Interviewer: The target is the 30S ribosomal protein S5 alanine N-acetyltransferase from Chitinimonas.

Target sequence: MNSIIPLPYLTDGSLIIRLATSDDIPAILAFFTANREALGPVEPRRPDNFYTVSFWEMRIALNLSHYEQARNACLFVFEPNDQTVIGDINFTNISGYPHHGCTLGYALAQTQWGHGRMQRALQLAIPWIFATFNLHRVAANHLPDNERSARLLQKMGFQREGMARDYLLIDGFWRDHILTALTHSDWQARDHTAPLVHKQRGKH

Starting nanobody, numbered sequentially along the chain: DVQLQASGGGSVQAGGSLRLSCVASQNILRFIALGWYRQVPGSQRERVALINQDKTYYAGSVEGRFTISRDNAKNSIYLQMNNLKPEDSAVYYCRAFNYRQYWGQGTQVTVSS

Backbone model:
């Protein structure tokens, strides 16, 4: 890729979504430490050094490198002060033609649940990931009993596509996940891609 | 490296006005976010005003009273503070953001009742 991908700084005034810098490490550690009990049982086990400065120095550099390579966009959600982390939004497995897609994961601090904060954040982030990486499709998978994610993804227009059996090892068990996806209704081909011939699917 | 030099603080009575200035050592068009923050001792810095692209954002406590602006030719951003209140007393910092966060030195604003 010959062009530099612009760094994100997404905001509606009530929150900010961007890549972290090294200056953000204390806020990142505060977020994950304070939410360890709420997040741990529903996510894969973190490495033993996850809660250290040295781990996050390396992870932040890696996140920037993978962003510049158009592989991932691993973002943090900040309060308007731009110094307090309240969640994260991770777009991974970004790929171009013919997939034009990625996978979404997200988490929000437990103290922020029930205030529509993640919905507002995704309303900023999803249009941005579609435009910035020319994507048509975002997949998001959740545990079957995760009603909060199910409702949020439905509100955002994600549609269920099936179930992945034994999808992730979580808390000592292989866990099934509900597969959902959102497609970009206004996606258009750019130079050097195969053109979109039909807007309606299923008519062959 | 980027340096930011903030100035324009001082003492004023409630209802008064001050204008803060912040001069950058590099072209401010390179930054994706420019802002003013304030801090009272023992508290976390709070954002007062932000420029992101062509949009401005303000803390609720200052909206309608404070105005952030920039002068690209002078590599400067400003904070016009009107109708000042004692609770506006703080050290004010300018900030620029791109691949890194850059902070100016603080300038003290003291509003007496």
């Amino acid at each position: 890729m010959n062009s530099i991908i612009p760094l994100p700084y997404l905001t509606d005034g009530s929150l900010i979504i961007r890549l972290a810098t090294s200056d953000d490490i204390p806020a990142i550690l505060a977020f994950f430490t304070a939410n360890r009990e709420a997040l741990g049982p529903v996510e894969p086990r973190r490495p033993d050094n996850f809660y250290t400065v040295s781990f996050w120095e390396m992870r932040i550099a890696l996140n920037l490198s993978h962003y510049e390579q158009a592989r991932n966009a691993c973002l943090f959600v900040f309060e308007p002060n731009d110094q307090t982390v309240i969640g994260d939004i991770n777009f991974t497995n970004i790929s171009g033609y013919p997939h034009h897609g990625c996978t979404l994961g997200y988490a929000l601090a437990q103290t922020q649940w029930g205030h529509g904060r993640m919905q507002r954040a995704l309303q900023l982030a999803i249009p941005w990931i579609f435009a910035t990486f020319n994507l048509h499709r975002v997949a998001a998978n959740h545990l079957p009993d995760n009603e909060r994610s199910a409702r949020l993804l439905q509100k955002m227009g994600f549609q269920r596509e099936g179930m992945a059996r034994d999808y992730l090892l979580i808390d000592g068990f292989w866990r099934d996940h509900i597969l959902t996806a959102l497609t970009h209704s206004d996606w258009q081909a750019r130079d050097h891609t195969a053109p979109l011939v039909h807007k309606q699917r299923g008519k062959h | 490296d980027v340096q930011l030099q903030a100035s324009g603080g001082g003492s004023v009575q409630a209802g008064g006005s001050l204008r803060l200035s912040c001069v950058a050592s590099q072209n401010i068009l390179r930054f994706i976010a420019l802002g003013w923050y304030r801090q009272v001792p023992g508290s976390q810095r709070e954002r007062v005003a932000l420029i992101n692209q062509d949009k401005t954002y303000y803390a609720g406590s200052v909206e309608g009273r404070f105005t952030i602006s920039r002068d690209n030719a002078k590599n400067s951003i400003y904070l016009q503070m009107n109708n000042l209140k004692p609770e506006d007393s703080a050290v004010y910092y300018c900030r620029a953001f791109n691949y890194r966060q850059y902070w100016g030195q603080g300038t003290q604003v003291t509003v007496s009742s």

Designer: Every structure and binding outcome here is computed rather than measured.

Interviewer: How does the R100N variant, in CDR3, fare against the starting design?

Designer: Far worse, by prediction, with no reliable docking. The binder's R100 only grazes target T21, so direct contacts explain little. Its positive charge may suit the nearby acidic target residues D23 and D24. We keep the start as the working design.

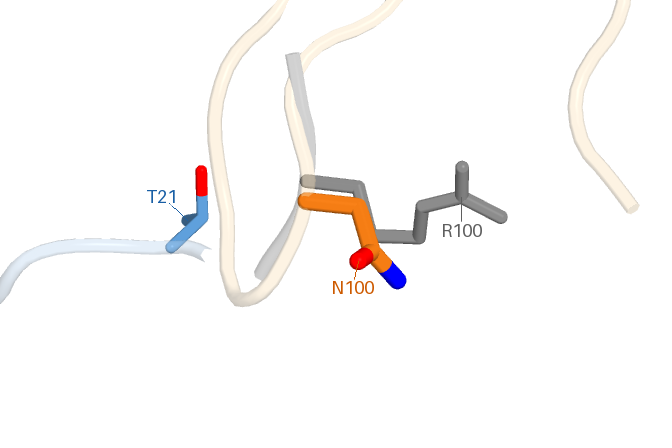
R100N beside target T21, with the old side chain gray, the new one orange and target residues blue. Only one of the repeated predictions is pictured each time, with dashes for its possible hydrogen bonds; the text goes by what most predictions agree on, which may be fewer bonds.

Interviewer: How would you describe the impact of L50T/Y57D/Q101R on binding?

Designer: Strongly negative, most likely, and the complex becomes uncertain. In CDR2, L50 rests against target Y9, and Y57 covers target T11, D12 and G13. In CDR3, Q101 hydrogen-bonds to target T21 and D24. An aspartate might be repelled by D12, but no swap can be singled out.

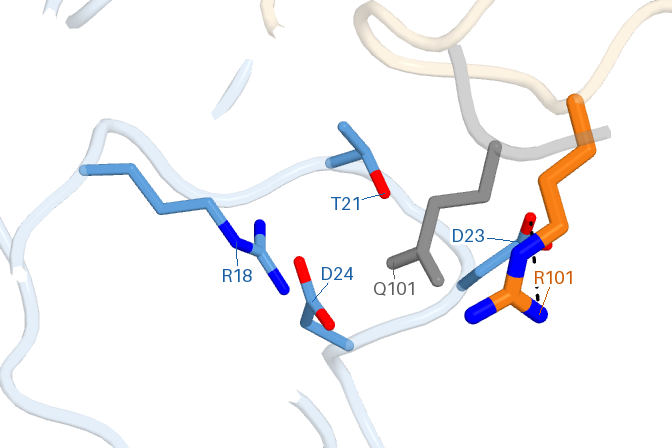
Q101R with target R18, T21, D23 and D24.

Interviewer: Does F97L, in CDR3, leave affinity intact?

Designer: Predicted affinity actually increases. The binder's phenylalanine lies against target Y9, R18 and T21, while leucine keeps only Y9 and R18. A smaller, more flexible hydrophobic side chain may fit between them more comfortably. F97L joins the working design.

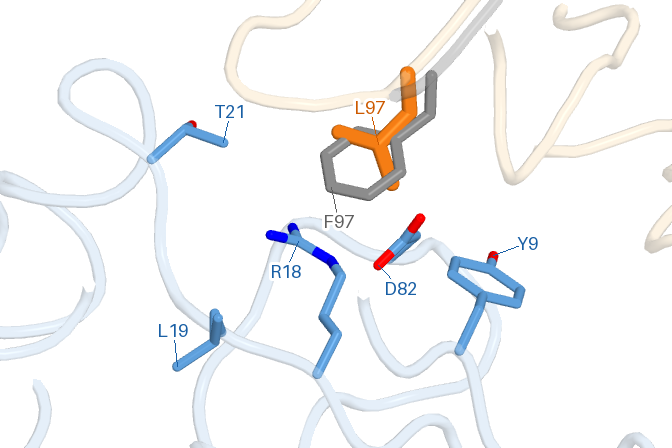
F97L among target Y9, R18, L19, T21 and D82.

Interviewer: Is A33S, in CDR1, likely to make the binder stickier?

Designer: No, likely about unchanged. Serine keeps alanine's contact with target Y9 and adds a hydrogen bond to it. Meanwhile, binder R47, L50 and Y99 lose packing against target P80, Y9 and L7, respectively, which may cancel the gain. We keep alanine.

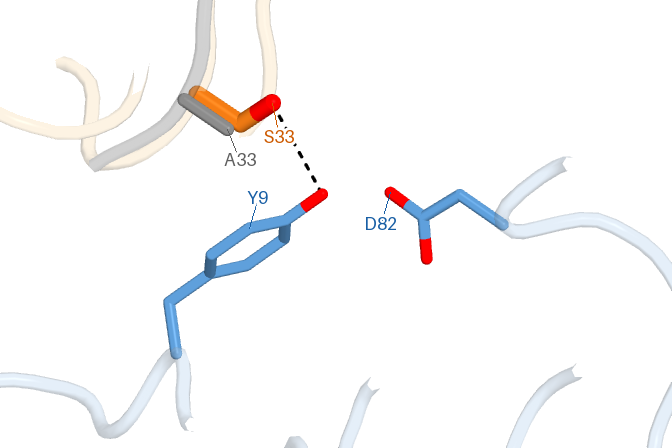
A33S with target Y9 and D82.

Interviewer: How does A33I fare at the same position?

Designer: Far worse in the prediction, which finds no convincing complex. Alanine and serine both fit against target Y9, so I infer there is too little room for a bulky, branched side chain.

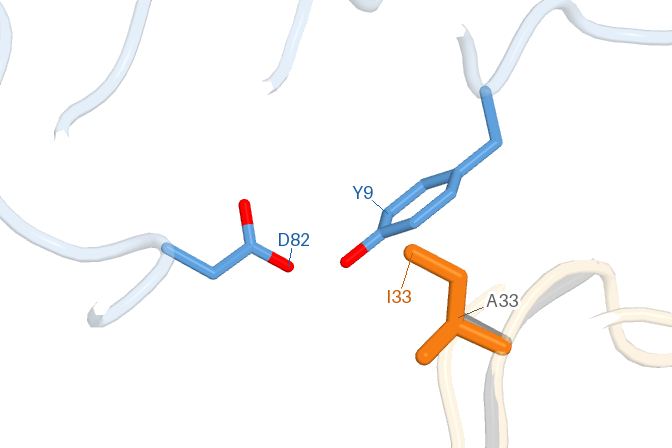
A33I laid onto the earlier design's pose, with target Y9 and D82.

Interviewer: What impact does N98R, in CDR3, have on binding?

Designer: Negligible, most likely. The asparagine only brushes target L7 and T21. Arginine reaches a target helix, leaning on L64 and forming a salt bridge with E68, but the binder shifts. Its R30 and I32 find new contacts, while I32 leaves target Y9, and framework Y37 and R47 lose contacts with target N81 and P80. It looks like an even trade, and we don't keep it.

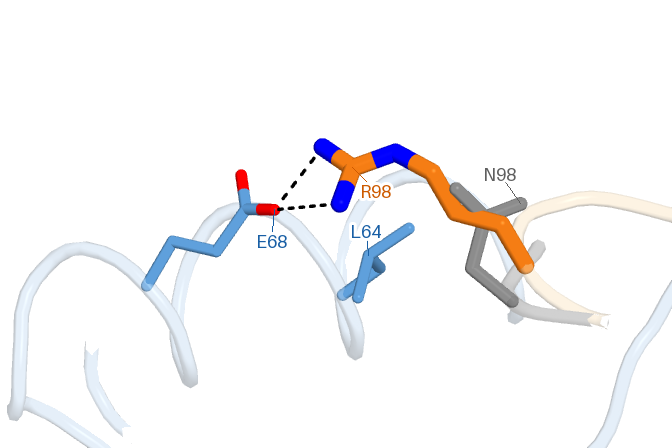
N98R with target L64 and E68, the old binder laid onto the new pose.

Interviewer: Does A33S/N52H/K55N leave affinity intact?

Designer: It goes further: computed affinity rises. S33 again hydrogen-bonds to target Y9. In CDR2, H52 keeps asparagine's packing on Y9 and adds a hydrogen bond to its backbone, while position 55 makes no lasting contact either way. Binder Q101 gains a hydrogen bond to target Q83, and L50 loses touch with Y9. A33S alone changed little, so histidine is a plausible contributor, though untested alone. All three swaps enter the working design.

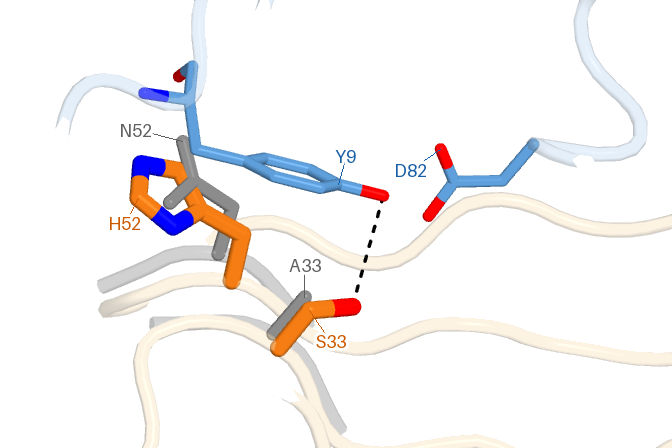
A33S/N52H with target Y9 and D82.

Interviewer: Is S33Y/R95I/Y99L likely to make it stickier?

Designer: No, likely much less sticky, with no dependable placement. Tyrosine may crowd target Y9. In CDR3, R95I removes a salt bridge and a backbone hydrogen bond with target D82, and Y99L shrinks the side chain lying on target L7 and L64. Any of these could be responsible.

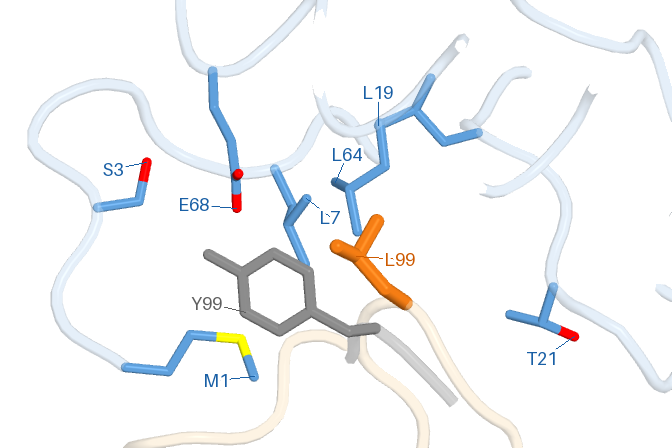
Y99L laid onto the earlier design's pose, with target residues including L7 and L64.

Interviewer: How does R95F fare on its own?

Designer: It is predicted to fare far worse, again without a trustworthy complex. Binder R95 sits near target R18, a like charge, yet relieving that repulsion evidently doesn't pay. Phenylalanine can neither pair with target D82 nor hydrogen-bond to its backbone, which suggests those interactions anchor the binder.

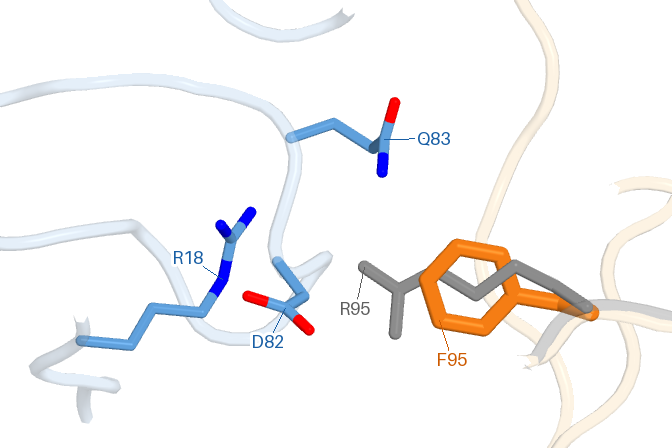
R95F laid onto the earlier design's pose, with target R18, D82 and Q83.

Interviewer: And the impact of N98R on the current working design?

Designer: Positive, most likely. This time the arginine, like the asparagine, only skims target L7 and T21. The new contact is a salt bridge from binder R100 to target D23. The effect may be indirect, through loop shape or added positive charge, and it seems to depend on the surrounding sequence. We keep N98R.

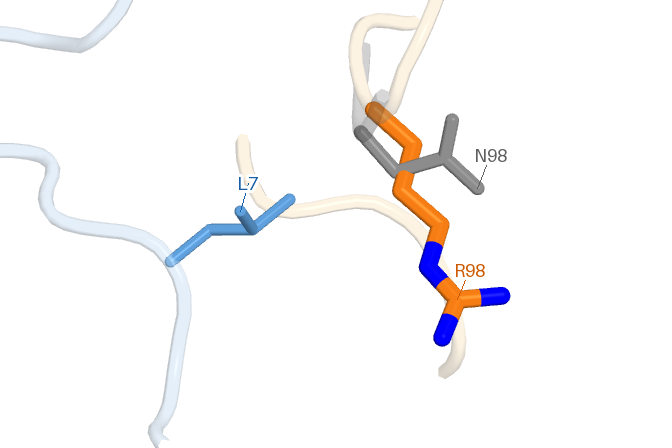
N98R beside target L7.

Interviewer: Does I32L/T56A leave affinity intact?

Designer: Modelled affinity actually improves. In CDR1, leucine sits against target L7 and Y9, as isoleucine did. Position 56, in CDR2, has no stable target contact before or after, and binder S33 loses its hydrogen bond to Y9. The contacts don't explain the gain, though leucine's shape might fit better. Both swaps carry forward.

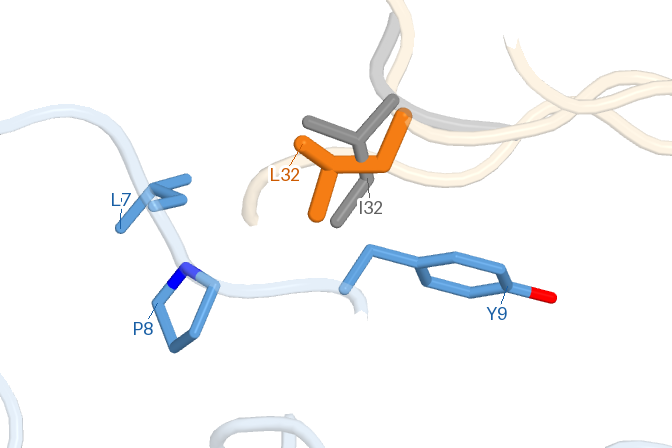
I32L with target L7, P8 and Y9.

Interviewer: Is L32I/R95D/R98L likely to make it stickier?

Designer: No, likely far less sticky, and the docking is unresolved. R95D places a negative charge by target D82, where the salt bridge was. That is my main suspect, given R95F, but the variant also alters the packing on target L7 and Y9 and removes the charge at binder position 98.

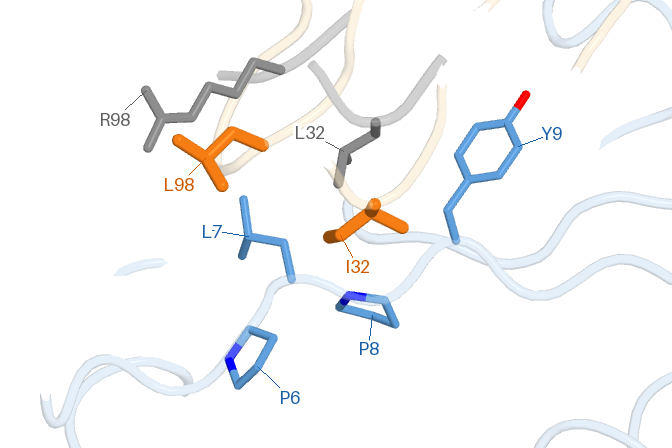
L32I/R98L with target P6, L7, P8 and Y9.

Interviewer: How does H52L/Y99I/R100Y fare?

Designer: Far worse, according to the prediction, with no credible arrangement. It replaces the binder's rings against target Y9, L7 and L64 with aliphatic side chains. It also removes R100, which by now hydrogen-bonds to target S22 and pairs with D23. Tyrosine cannot supply that charge, though the swaps' effects can't be separated.

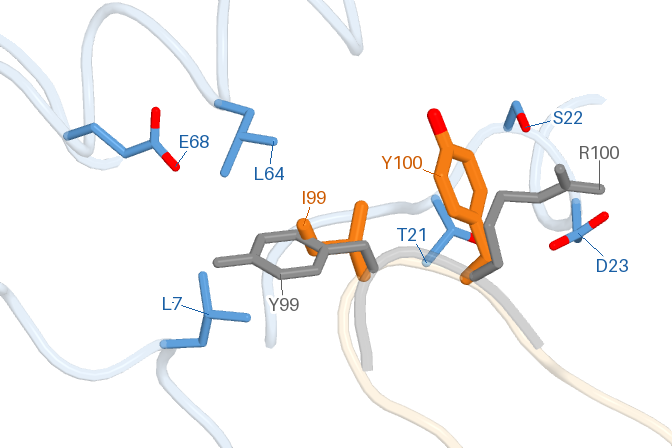
Y99I/R100Y laid onto the earlier design's pose, with target L7, T21, S22, D23, L64 and E68.

Interviewer: How would you describe the impact of R98A/R100G?

Designer: Very negative, most likely, with no clear binding mode. Binder R98 has little direct contact to lose, but R100 gives up target S22 and D23. CDR3 also sheds positive charge near an acidic patch, and glycine may loosen the loop.

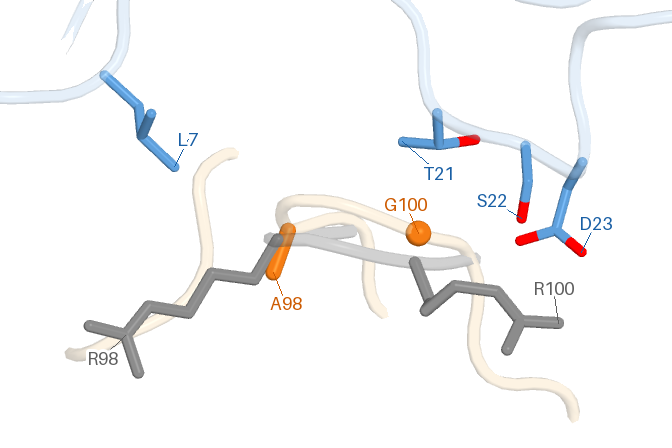
R98A/R100G laid onto the earlier design's pose, with target L7, T21, S22 and D23.

Interviewer: Does L32F/Y57E/R98S leave affinity intact?

Designer: No, predicted affinity drops sharply, and the binder's position is uncertain. Phenylalanine may be too bulky against target L7 and Y9. Glutamate replaces the ring covering target T11 and G13 with a negative charge near target D12, and serine undoes the gain of arginine at binder position 98. Which matters most is unclear.

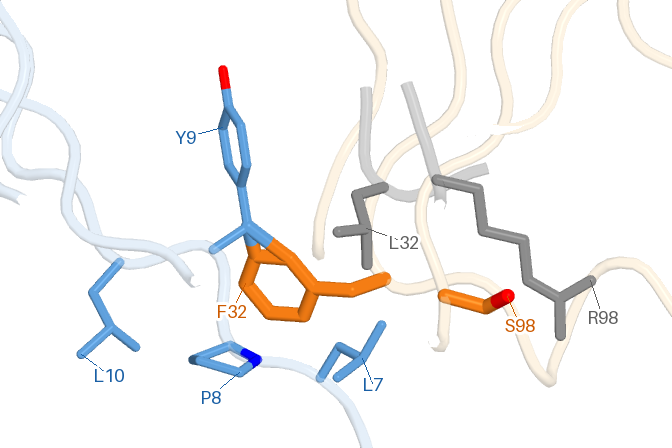
L32F/R98S with target L7, P8, Y9 and L10.

Interviewer: Is L32I/H52N likely to make it stickier?

Designer: No, likely much less sticky, with no settled complex. Both swaps restore starting residues that touched target Y9 in earlier designs, so lost contacts alone hardly explain it. The binder may now depend on the particular shapes of L32 and H52 around that tyrosine.

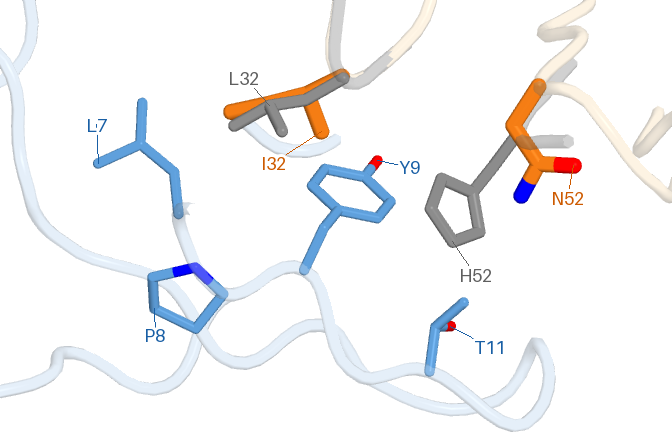
L32I/H52N laid onto the earlier design's pose, with target L7, P8, Y9 and T11.

Interviewer: How does L32R/Y99R/R100M fare?

Designer: Far worse by prediction, and it docks differently. Binder R32 leaves target L7 and Y9, forming salt bridges with D24 and D82 and hydrogen bonds with T21 and Q83, close to the like-charged R18. Binder R99 moves from target L7 and L64 to Y9, and M100 loses S22 and D23. The new polar contacts apparently don't make up for the original fit.

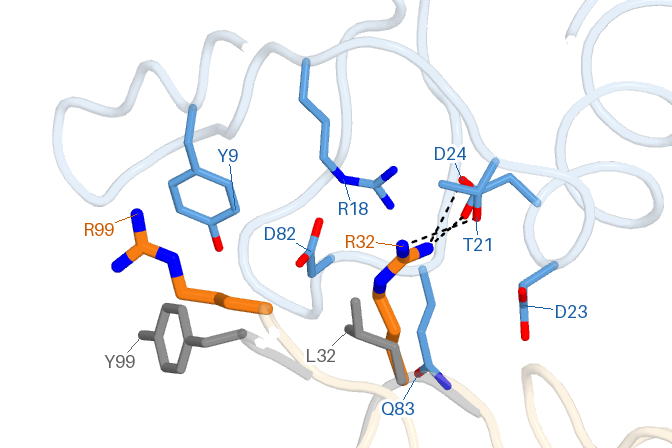
L32R/Y99R with target Y9, R18, T21, D23, D24, D82 and Q83, the old binder laid onto the new pose.

Interviewer: Which design comes out best overall?

Designer: The one carrying I32L/A33S/N52H/K55N/T56A/F97L/N98R. It is predicted to bind far better than the start, with a confidently modelled interface.

Final sequence: DVQLQASGGGSVQAGGSLRLSCVASQNILRFLSLGWYRQVPGSQRERVALIHQDNAYYAGSVEGRFTISRDNAKNSIYLQMNNLKPEDSAVYYCRALRYRQYWGQGTQVTVSS

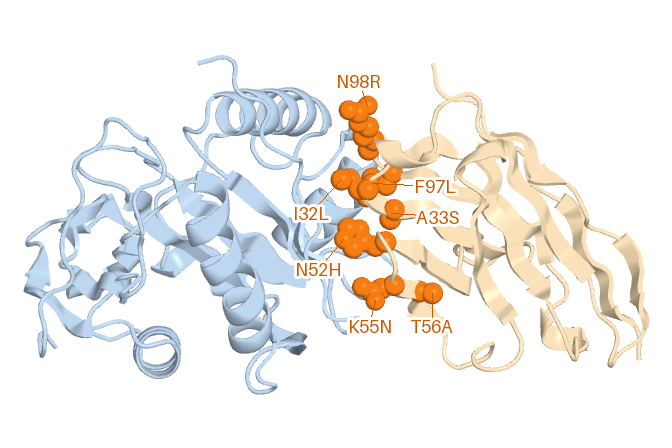
The final complex, with the target pale blue, the binder pale orange and side chains that differ from the start as orange spheres.

Interviewer: What does this target want from a binder?

Designer: The predictions favor a close fit around target Y9: leucine at binder position 97, a small residue at 33, and leucine at 32 with histidine at 52, although those two were only tested alongside other swaps. Binder Y57 covers target T11 and G13, and Y99 covers L7 and L64. Neither was changed alone, so the case for those rings is weaker.

They also favor arginine at binder positions 95 and 100, facing target D82 and D23, and at 98 in the right sequence context. Binder Q101 supplies hydrogen bonds to target D23, D24 and Q83, while framework Y37 and R47 hold the backbone of target N81 and P80.

They disfavor bulk at 33, removing either salt-bridging arginine and, more tentatively, acidic residues at 57. Extra salt bridges that come with a displaced binder bring no predicted gain.